Side-chain replacements in a minibinder against a bacterial ATP-dependent DNA helicase

The starting design is a 75-residue minibinder that lays three strands and adjoining loops against helices and loops of a bacterial ATP-dependent DNA helicase, possibly a single domain of that protein. All structures and effects on binding described here are computed, and none has been tested by experiment.

Target sequence: MNINTVEGVDRALFDELIAVRKKLSEDLDIAPVSIFSDYTLEEFAKRKPESKQDMISIDGVGSYKLKHYCPMFLETIQSYKAQI

Starting binder sequence: SIYELSEAERAFVKEEIAKYGLEEFEAEFLARDDVNTMYSIIVWDKGEYVPFGVLFVSPKGEKTLVPTNKKFQNQ

Here is the predicted structure of the unmutated complex.
Amino acid sequence: MNINTVEGVDRALFDELIAVRKKLSEDLDIAPVSIFSDYTLEEFAKRKPESKQDMISIDGVGSYKLKHYCPMFLETIQSYKAQI
Amino acid sequence: SIYELSEAERAFVKEEIAKYGLEEFEAEFLARDDVNTMYSIIVWDKGEYVPFGVLFVSPKGEKTLVPTNKKFQNQ
């Protein structure tokens, strides 16, 4: 639980976000890169955004993705943070 | 800015999606590396926005639109 710094990428969370992207890719029949790039998922794991407002400021998050994809990633981030 | 498509890039996407019977789309910045700037292309299809694929733009302005939604890959 103490493997993270404020500025470092949380690799445990990153792995969870990769899994969310994979499931969404399978459910929607689209390539994972079309959901979010690895760079964006690393930023999610680093910054741990807690709201859509926080997410929209991260490169690779636009209006469509904010509405359709971000809720699942936000829920995962929030649940992850609650487990510590 | 790299977050928005140029007029040339918009015209290219419009021409390419027309091959699928589509007219309207939105683009969202996806990523950039030293090879390409990439945009998610989301098309208006039968009353809803649907993910279509990825537009790749090279530093020289070469454009490639790749369908990444299986709905558009075998049609």
């Amino acid at each position: 639980m103490n493997i993270n710094t404020v500025e470092g990428v949380d690799r445990a969370l990153f792995d969870e976000l990769i899994a969310v992207r994979k499931k969404l890719s399978e459910d929607l029949d689209i390539a994972p890169v079309s959901i979010f790039s690895d760079y964006t998922l690393e930023e999610f794991a680093k910054r741990k955004p807690e709201s859509k407002q926080d997410m929209i400021s991260i490169d690779g998050v636009g209006s469509y993705k904010l509405k359709h994809y971000c809720p699942m990633f936000l829920e995962t981030i929030q649940s992850y943070k609650a487990q510590i | 800015s790299i977050y928005e498509l140029s007029e040339a890039e918009r015209a290219f996407v419009k021409e390419e999606i027309a091959k699928y019977g589509l007219e309207e789309f939105e683009a969202e910045f996806l990523a950039r590396d030293d090879v390409n700037t990439m945009y998610s292309i989301i098309v208006w299809d039968k009353g809803e926005y649907v993910p279509f694929g990825v537009l790749f733009v090279s530093p020289k302005g070469e454009k490639t639109l790749v369908p990444t939604n299986k709905k558009f890959q075998n049609q």

On the binder's first strand, Glu28 hydrogen-bonds to the backbone of target Ser63, Tyr64 and Lys65, Phe29 lies against target Asp59, and Leu30 meets target Val33. From the second strand, Ser40 hydrogen-bonds to target Lys65, while Ile42 joins Tyr49 and Pro51 of the third strand around target Tyr64. Binder loop residues Thr68, Asn69 and Lys70 run alongside target Asp29 to Ala31, and binder Tyr3 reaches target Asp59. Each mutant is compared with the parent sequence, the best design up to that point, which is initially the starting design.

With tyrosine 3 changed to tryptophan and isoleucine 42 to valine, the binder is predicted to fall far short of the parent sequence. Tryptophan lacks the hydroxyl that Tyr3 offers to target Asp59, and valine has one carbon fewer to set against target Tyr64. The mutant cannot be placed reliably on the target, and the two effects cannot be separated.

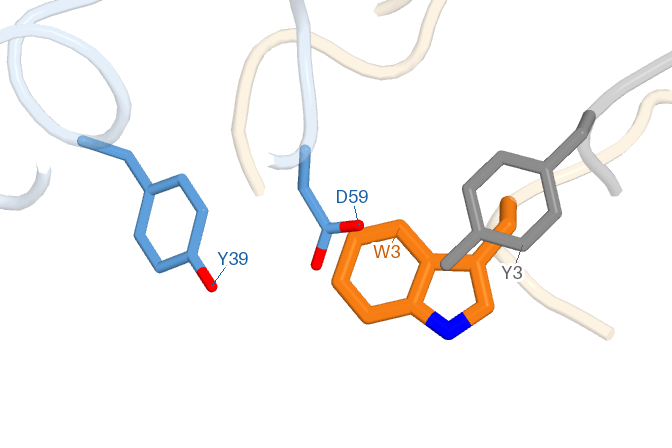
Tyrosine 3 to tryptophan is shown near target Tyr39 and Asp59, with the old side chain gray, the new one orange and target residues blue. In every panel, a dashed line is a polar contact in that particular model; some don't hold up in repeat predictions, and the text doesn't count them.

For glutamate 28 to phenylalanine, the computed verdict is strongly detrimental. Glu28 sits against target Gly62 and Tyr64 and bonds to the backbone where a helix begins. Exposed backbone NH groups at such sites suit a carboxylate, and a phenyl ring cannot replace those bonds, which probably explains why no dependable complex forms in the model.

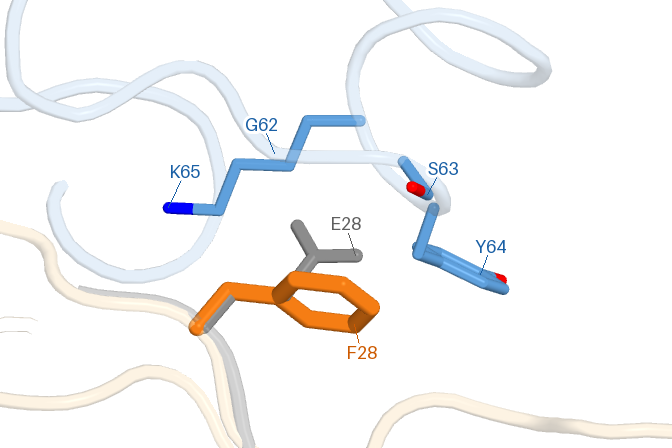
Glutamate 28 to phenylalanine is overlaid on the earlier pose beside target Gly62, Ser63, Tyr64 and Lys65.

The expected effect of phenylalanine 29 to glutamine with threonine 68 to isoleucine is to weaken binding greatly. Glutamine removes the ring that rests on target Asp59. Thr68 shares a backbone hydrogen bond with target Ala31 and also bonds to target Ser34, and isoleucine has no hydroxyl for the latter role. Either loss could matter, and the mutant's position remains uncertain.

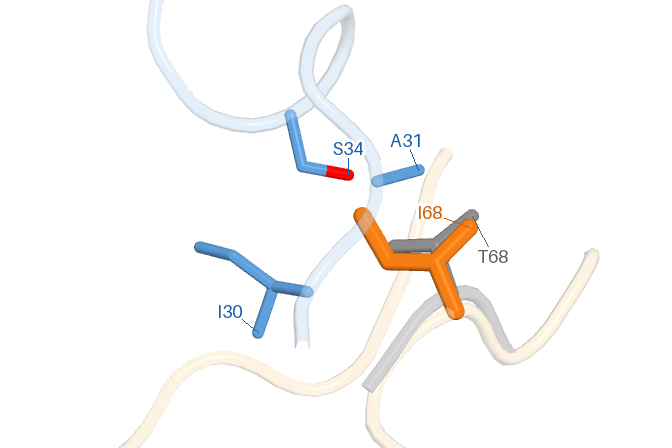
Threonine 68 to isoleucine is overlaid on the earlier pose beside target Ile30, Ala31 and Ser34.

A binder carrying tyrosine 3 to histidine and lysine 70 to proline underperforms the parent sequence in the prediction. Lys70 holds target Asp29 through both a salt bridge and a backbone hydrogen bond, whereas proline has neither a charge nor a backbone NH. Histidine may also be too short to reach target Asp59. With no trustworthy pose, both explanations remain inferences.

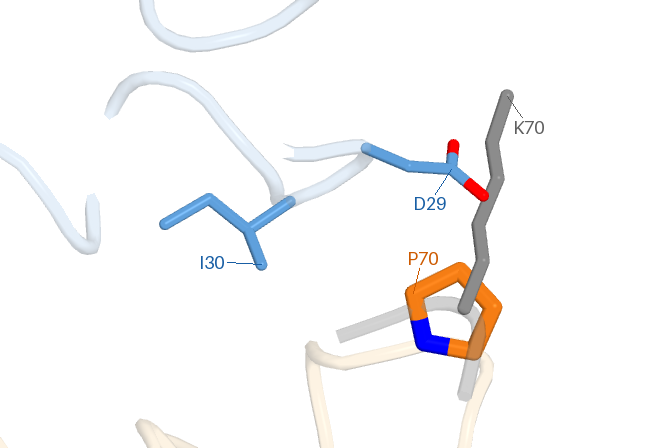
Lysine 70 to proline is shown with target Asp29 and Ile30.

Proline 51 to valine is computed to be inconsequential. Like proline, valine rests against target Tyr64, and it also touches target Ile30. This third-strand site appears to accept either compact nonpolar residue, but the added contact brings no clear gain, and proline is retained.

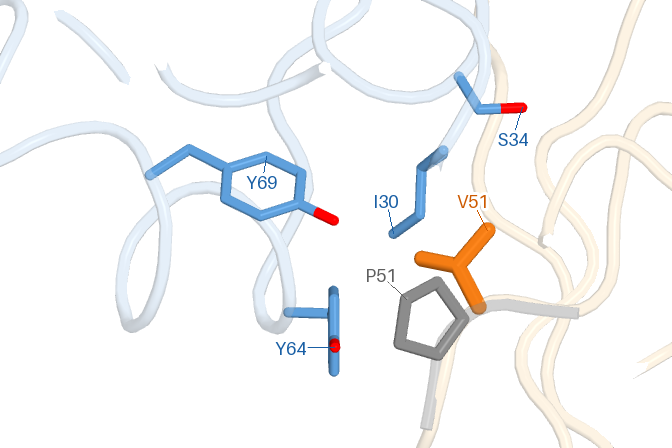
Proline 51 to valine is shown among target Ile30, Ser34, Tyr64 and Tyr69.

Changing glutamate 28 to lysine and proline 51 to histidine is predicted to weaken binding severely. Lysine puts a positive charge where glutamate accepts hydrogen bonds from the target backbone, and histidine brings a polar ring to the contact with target Tyr64. No convincing arrangement emerges to show how much each contributes.

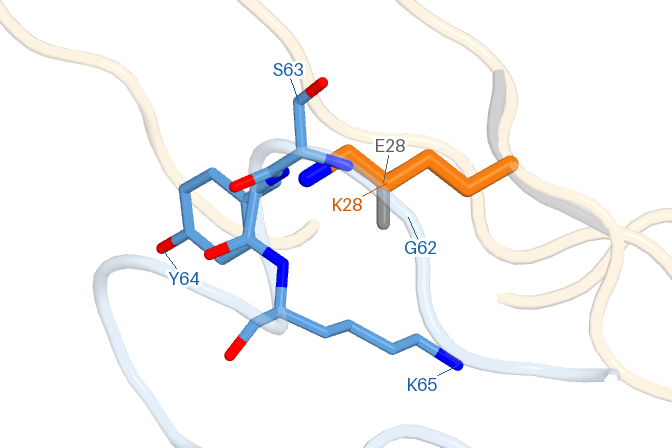
Glutamate 28 to lysine is overlaid on the earlier pose near target Gly62, Ser63, Tyr64 and Lys65.

When glutamate 28 to lysine is paired with threonine 68 to valine, the modelled binder performs far below the parent sequence. Valine keeps the shape of threonine but cannot hydrogen-bond through its side chain to target Ser34. Polar contacts are thus at risk in two separate parts of the interface, and the binding mode is unresolved.

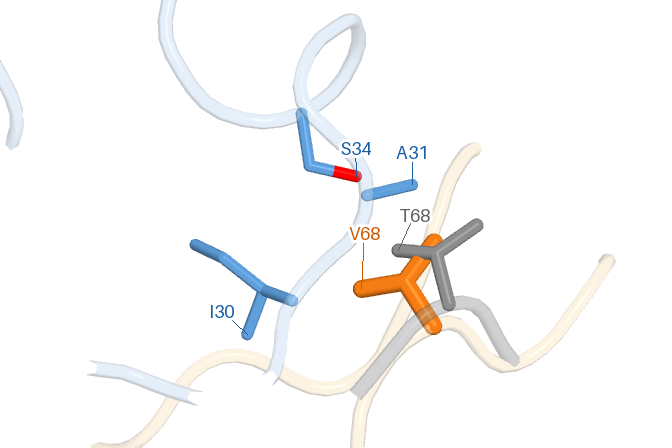
Threonine 68 to valine is overlaid on the earlier pose near target Ile30, Ala31 and Ser34.

The predicted verdict on alanine 31 to methionine with threonine 68 to valine is detrimental. Binder Ala31, on the first strand, only grazes target Ser37, and methionine places a long nonpolar chain near that polar residue. Valine again removes the hydroxyl facing target Ser34. The model is too uncertain to assign the loss to either.

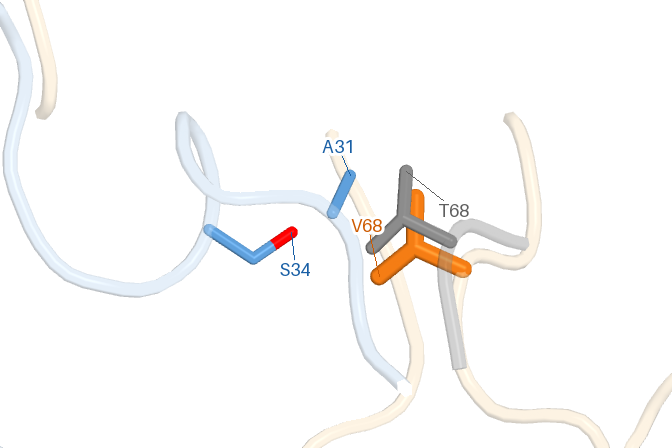
Threonine 68 to valine is shown with target Ala31 and Ser34.

Leucine 30 to isoleucine together with isoleucine 42 to lysine is expected to reduce binding sharply. The first replacement shifts the branch point of the side chain touching target Val33. The second puts a flexible, charged residue against target Tyr64 and near target Lys65, where repulsion is plausible. No reliable structure is available to check this.

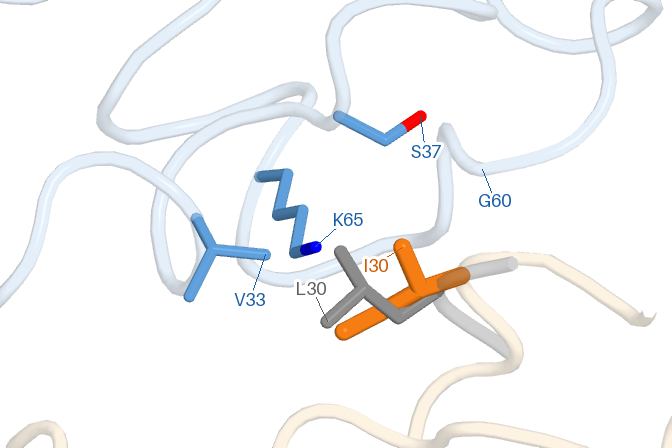
Leucine 30 to isoleucine is overlaid on the earlier pose among target Val33, Ser37, Gly60 and Lys65.

With tyrosine 3 to phenylalanine and leucine 30 to valine, the binder is computed to do much worse than the parent sequence. Phenylalanine gives up the hydrogen bond to target Asp59, and valine shortens the reach toward target Val33. Although both changes are chemically conservative, together they leave the binder without a well-defined placement.

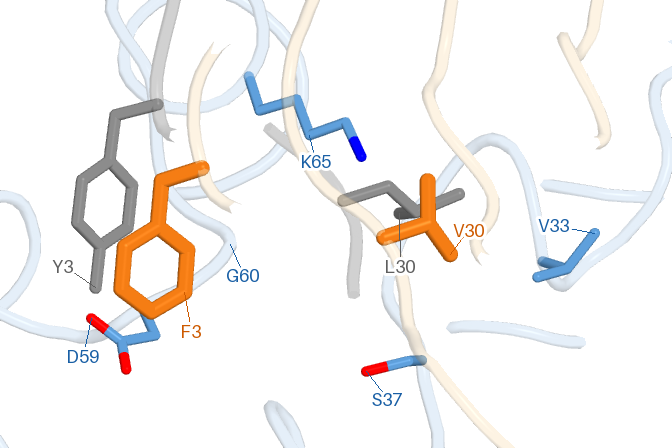
Leucine 30 to valine and tyrosine 3 to phenylalanine are shown with target Val33, Ser37, Asp59, Gly60 and Lys65.

Glutamate 28 to phenylalanine combined with valine 54 to asparagine is judged highly detrimental in the model. Val54, on the third strand, has only marginal contact with target Ser34. The pose is again unreliable, and since Phe28 alone causes a large loss, this mutant says little about asparagine.

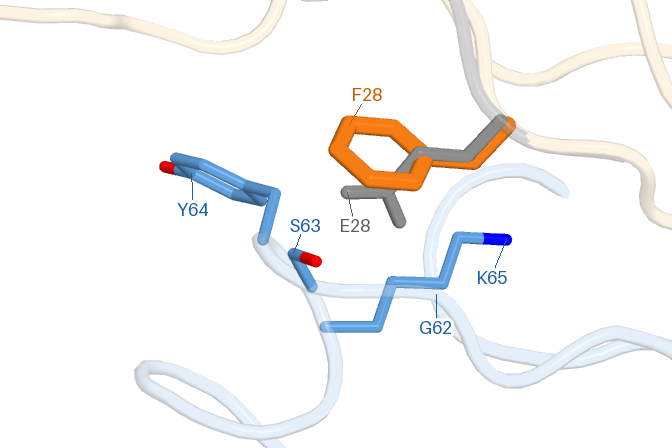
Glutamate 28 to phenylalanine is overlaid on the earlier pose with target Gly62, Ser63, Tyr64 and Lys65.

What leucine 30 to serine and isoleucine 42 to lysine do to predicted binding is weaken it greatly. Nonpolar contacts with target Val33 and Tyr64 are both exchanged for polar groups, and no credible complex results. Both mutants containing Lys42 fare badly, which casts suspicion on it, but each also alters position 30.

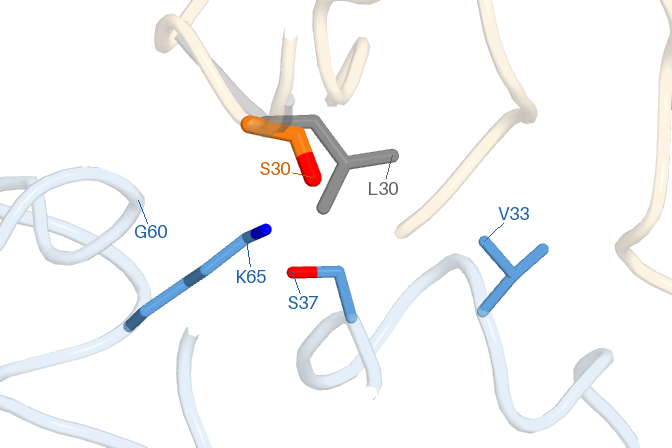
Leucine 30 to serine is overlaid on the earlier pose near target Val33, Ser37, Gly60 and Lys65.

The binder with glutamate 28 to alanine and leucine 30 to methionine is predicted to trail the parent sequence by a wide margin. Methionine could in principle still meet target Val33, but alanine cannot bond through its side chain to the backbone of target Ser63 to Lys65. The pose is uncertain, though the result fits a need for the carboxylate.

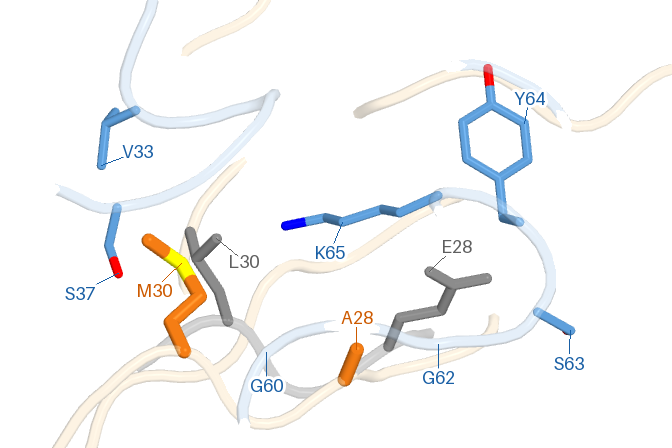
Leucine 30 to methionine and glutamate 28 to alanine are shown with target Val33, Ser37, Gly60 and Gly62 to Lys65.

For valine 54 to tyrosine, the modelled verdict is severely detrimental. Valine's faint contact with target Ser34 does not explain so large an effect, and the mutant has no dependable pose. The bulky ring may crowd the interface or disturb the binder's own sheet.

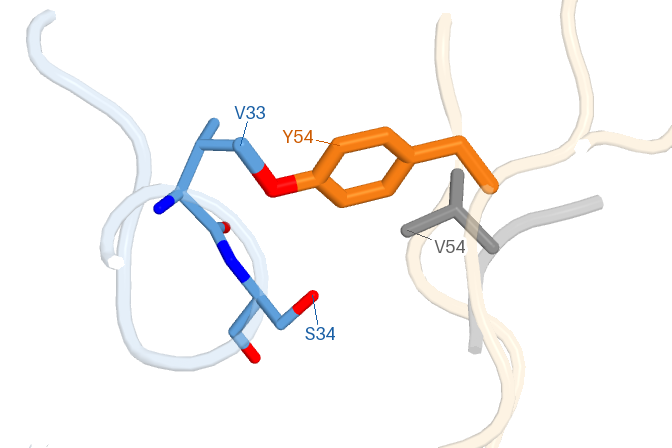
Valine 54 to tyrosine is shown with target Val33 and Ser34.

Proline 51 to histidine on its own is expected to weaken binding markedly. The site beside target Tyr64 accommodates proline and valine, but with histidine the binder can no longer be positioned with confidence. The likely reason is that the ring is too large or too polar for this space.

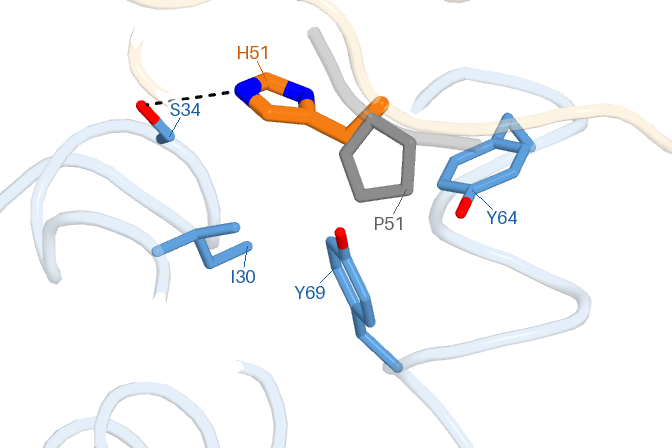
Proline 51 to histidine is shown among target Ile30, Ser34, Tyr64 and Tyr69.

With isoleucine 42 changed to tyrosine, the binder is predicted to outperform the parent sequence by a wide margin. Both residues lie against target Tyr64, so the gain involves no new partner. A broad aromatic face probably covers the target ring better than a branched aliphatic chain does. This mutant becomes the parent sequence.

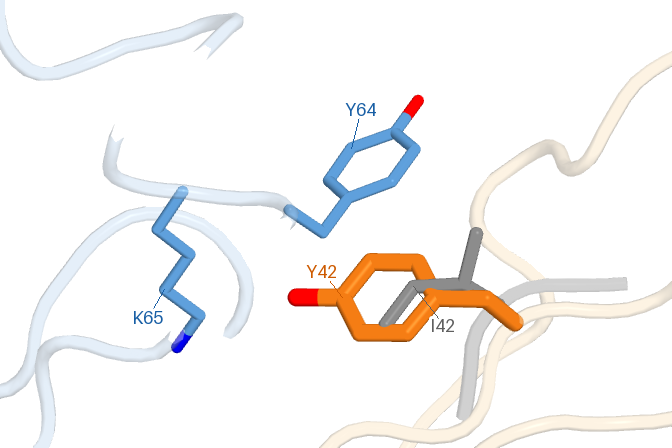
Isoleucine 42 to tyrosine is shown with target Tyr64 and Lys65.

In this new background, tyrosine 3 to phenylalanine is computed to be detrimental. The ring still rests against target Asp59, but the hydrogen bond is gone. Because the residues differ only by a hydroxyl, the loss suggests that this bond is useful in the current arrangement. Tyr3 is kept.

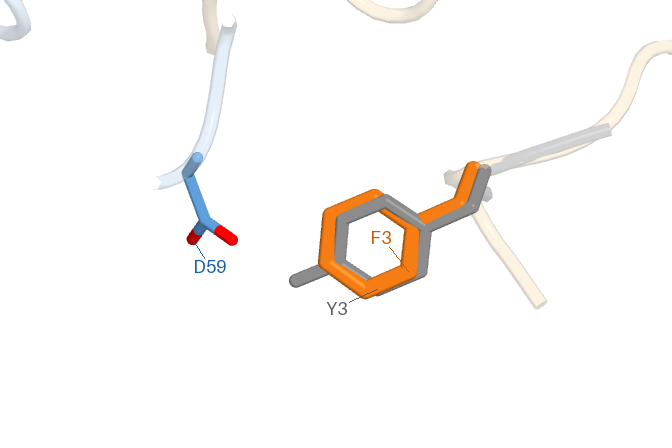
Tyrosine 3 to phenylalanine is shown with target Asp59.

The predicted effect of glutamate 4 to isoleucine with threonine 68 to valine is much weaker binding. Neither residue at loop position 4 contacts the target consistently. Val68 touches target Ser34 but loses threonine's hydrogen bonds to it and to target Ala31. Binder Tyr3 also leaves target Asp59, and Lys70 loses its backbone bond to target Asp29. New contacts from binder Leu30 to target Ser34 and Phe36, and from binder Val54 to target Ser34, suggest that the binder has shifted. Val68 is the likelier cause, although it is never tested alone.

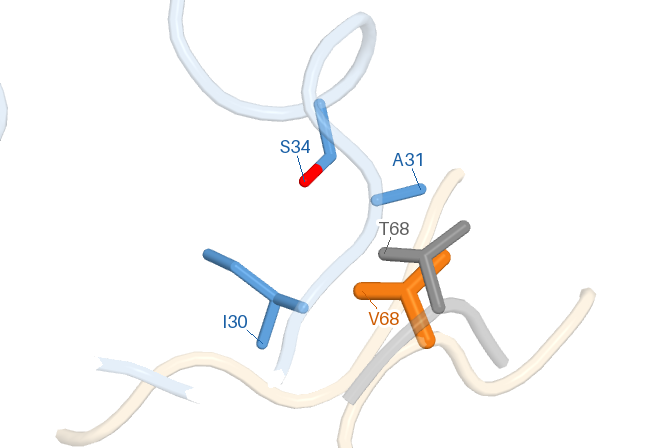
Threonine 68 to valine is shown with target Ile30, Ala31 and Ser34.

With leucine 30 to aspartate and alanine 31 to histidine, the modelled binder far outperforms the parent sequence. Where leucine touches target Val33, Asp30 instead hydrogen-bonds to target Ser37, forms a salt bridge with target Lys65, and lies against target Gly60, sharing a backbone hydrogen bond with it. His31 rests on target Tyr39, and binder Met38 takes over the contact with Val33. These gains seem to outweigh the loss of Tyr3's contacts with target Asp59 and of Glu28's close packing with target Tyr64. The credit belongs to the pair, and both replacements are carried forward.

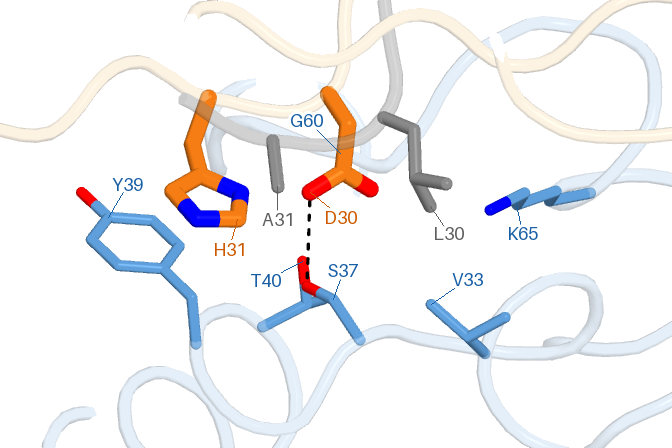
Leucine 30 to aspartate and alanine 31 to histidine are shown with target Val33, Ser37, Tyr39, Thr40, Gly60 and Lys65.

The best design overall therefore differs from the start by Asp30, His31 and Tyr42. It is predicted to bind far better than the starting design, and its interface is modelled with confidence.

Final binder sequence: SIYELSEAERAFVKEEIAKYGLEEFEAEFDHRDDVNTMYSIYVWDKGEYVPFGVLFVSPKGEKTLVPTNKKFQNQ

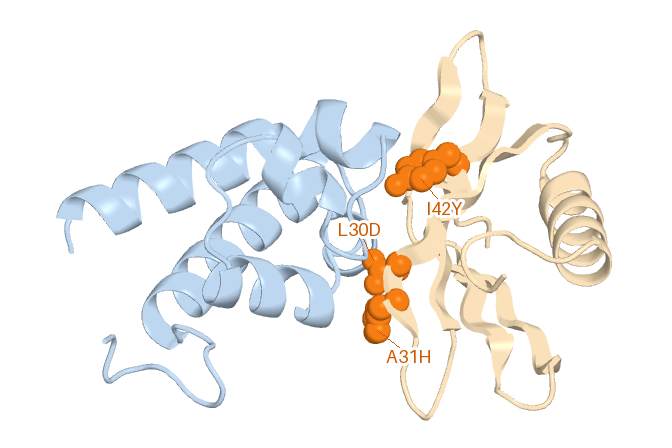
The whole final complex is shown with the target pale blue, the binder pale orange and the side chains that differ from the start as orange spheres.

The predictions favor a binder that combines specific polar contacts with good coverage of the target's tyrosines. At the helix start around target Ser63 and Tyr64, they favor glutamate at binder position 28, since every mutant lacking it fares much worse. Target Tyr64 is best served by an aromatic residue at position 42 and a compact nonpolar one, proline or valine, at 51. The patch formed by target Ser37, Gly60 and Lys65 suits aspartate at 30, supported by Ser40, with histidine at 31 against target Tyr39. Binder Phe29 and Met38 cover target Asp59 and Val33.

Along target Asp29 to Ser34, the models favor keeping the hydroxyl of binder Thr68 and the backbone bonds of Thr68 and Lys70, though this evidence comes from paired replacements. The Tyr3 hydroxyl appears helpful while it reaches target Asp59, but the final interface does without it. The clearest things to avoid are phenylalanine at 28, histidine at 51 and tyrosine at 54, each of which alone causes a large predicted loss. Lysine at 28 or 42, nonpolar residues at 68 and proline at 70 are disfavored with less certainty.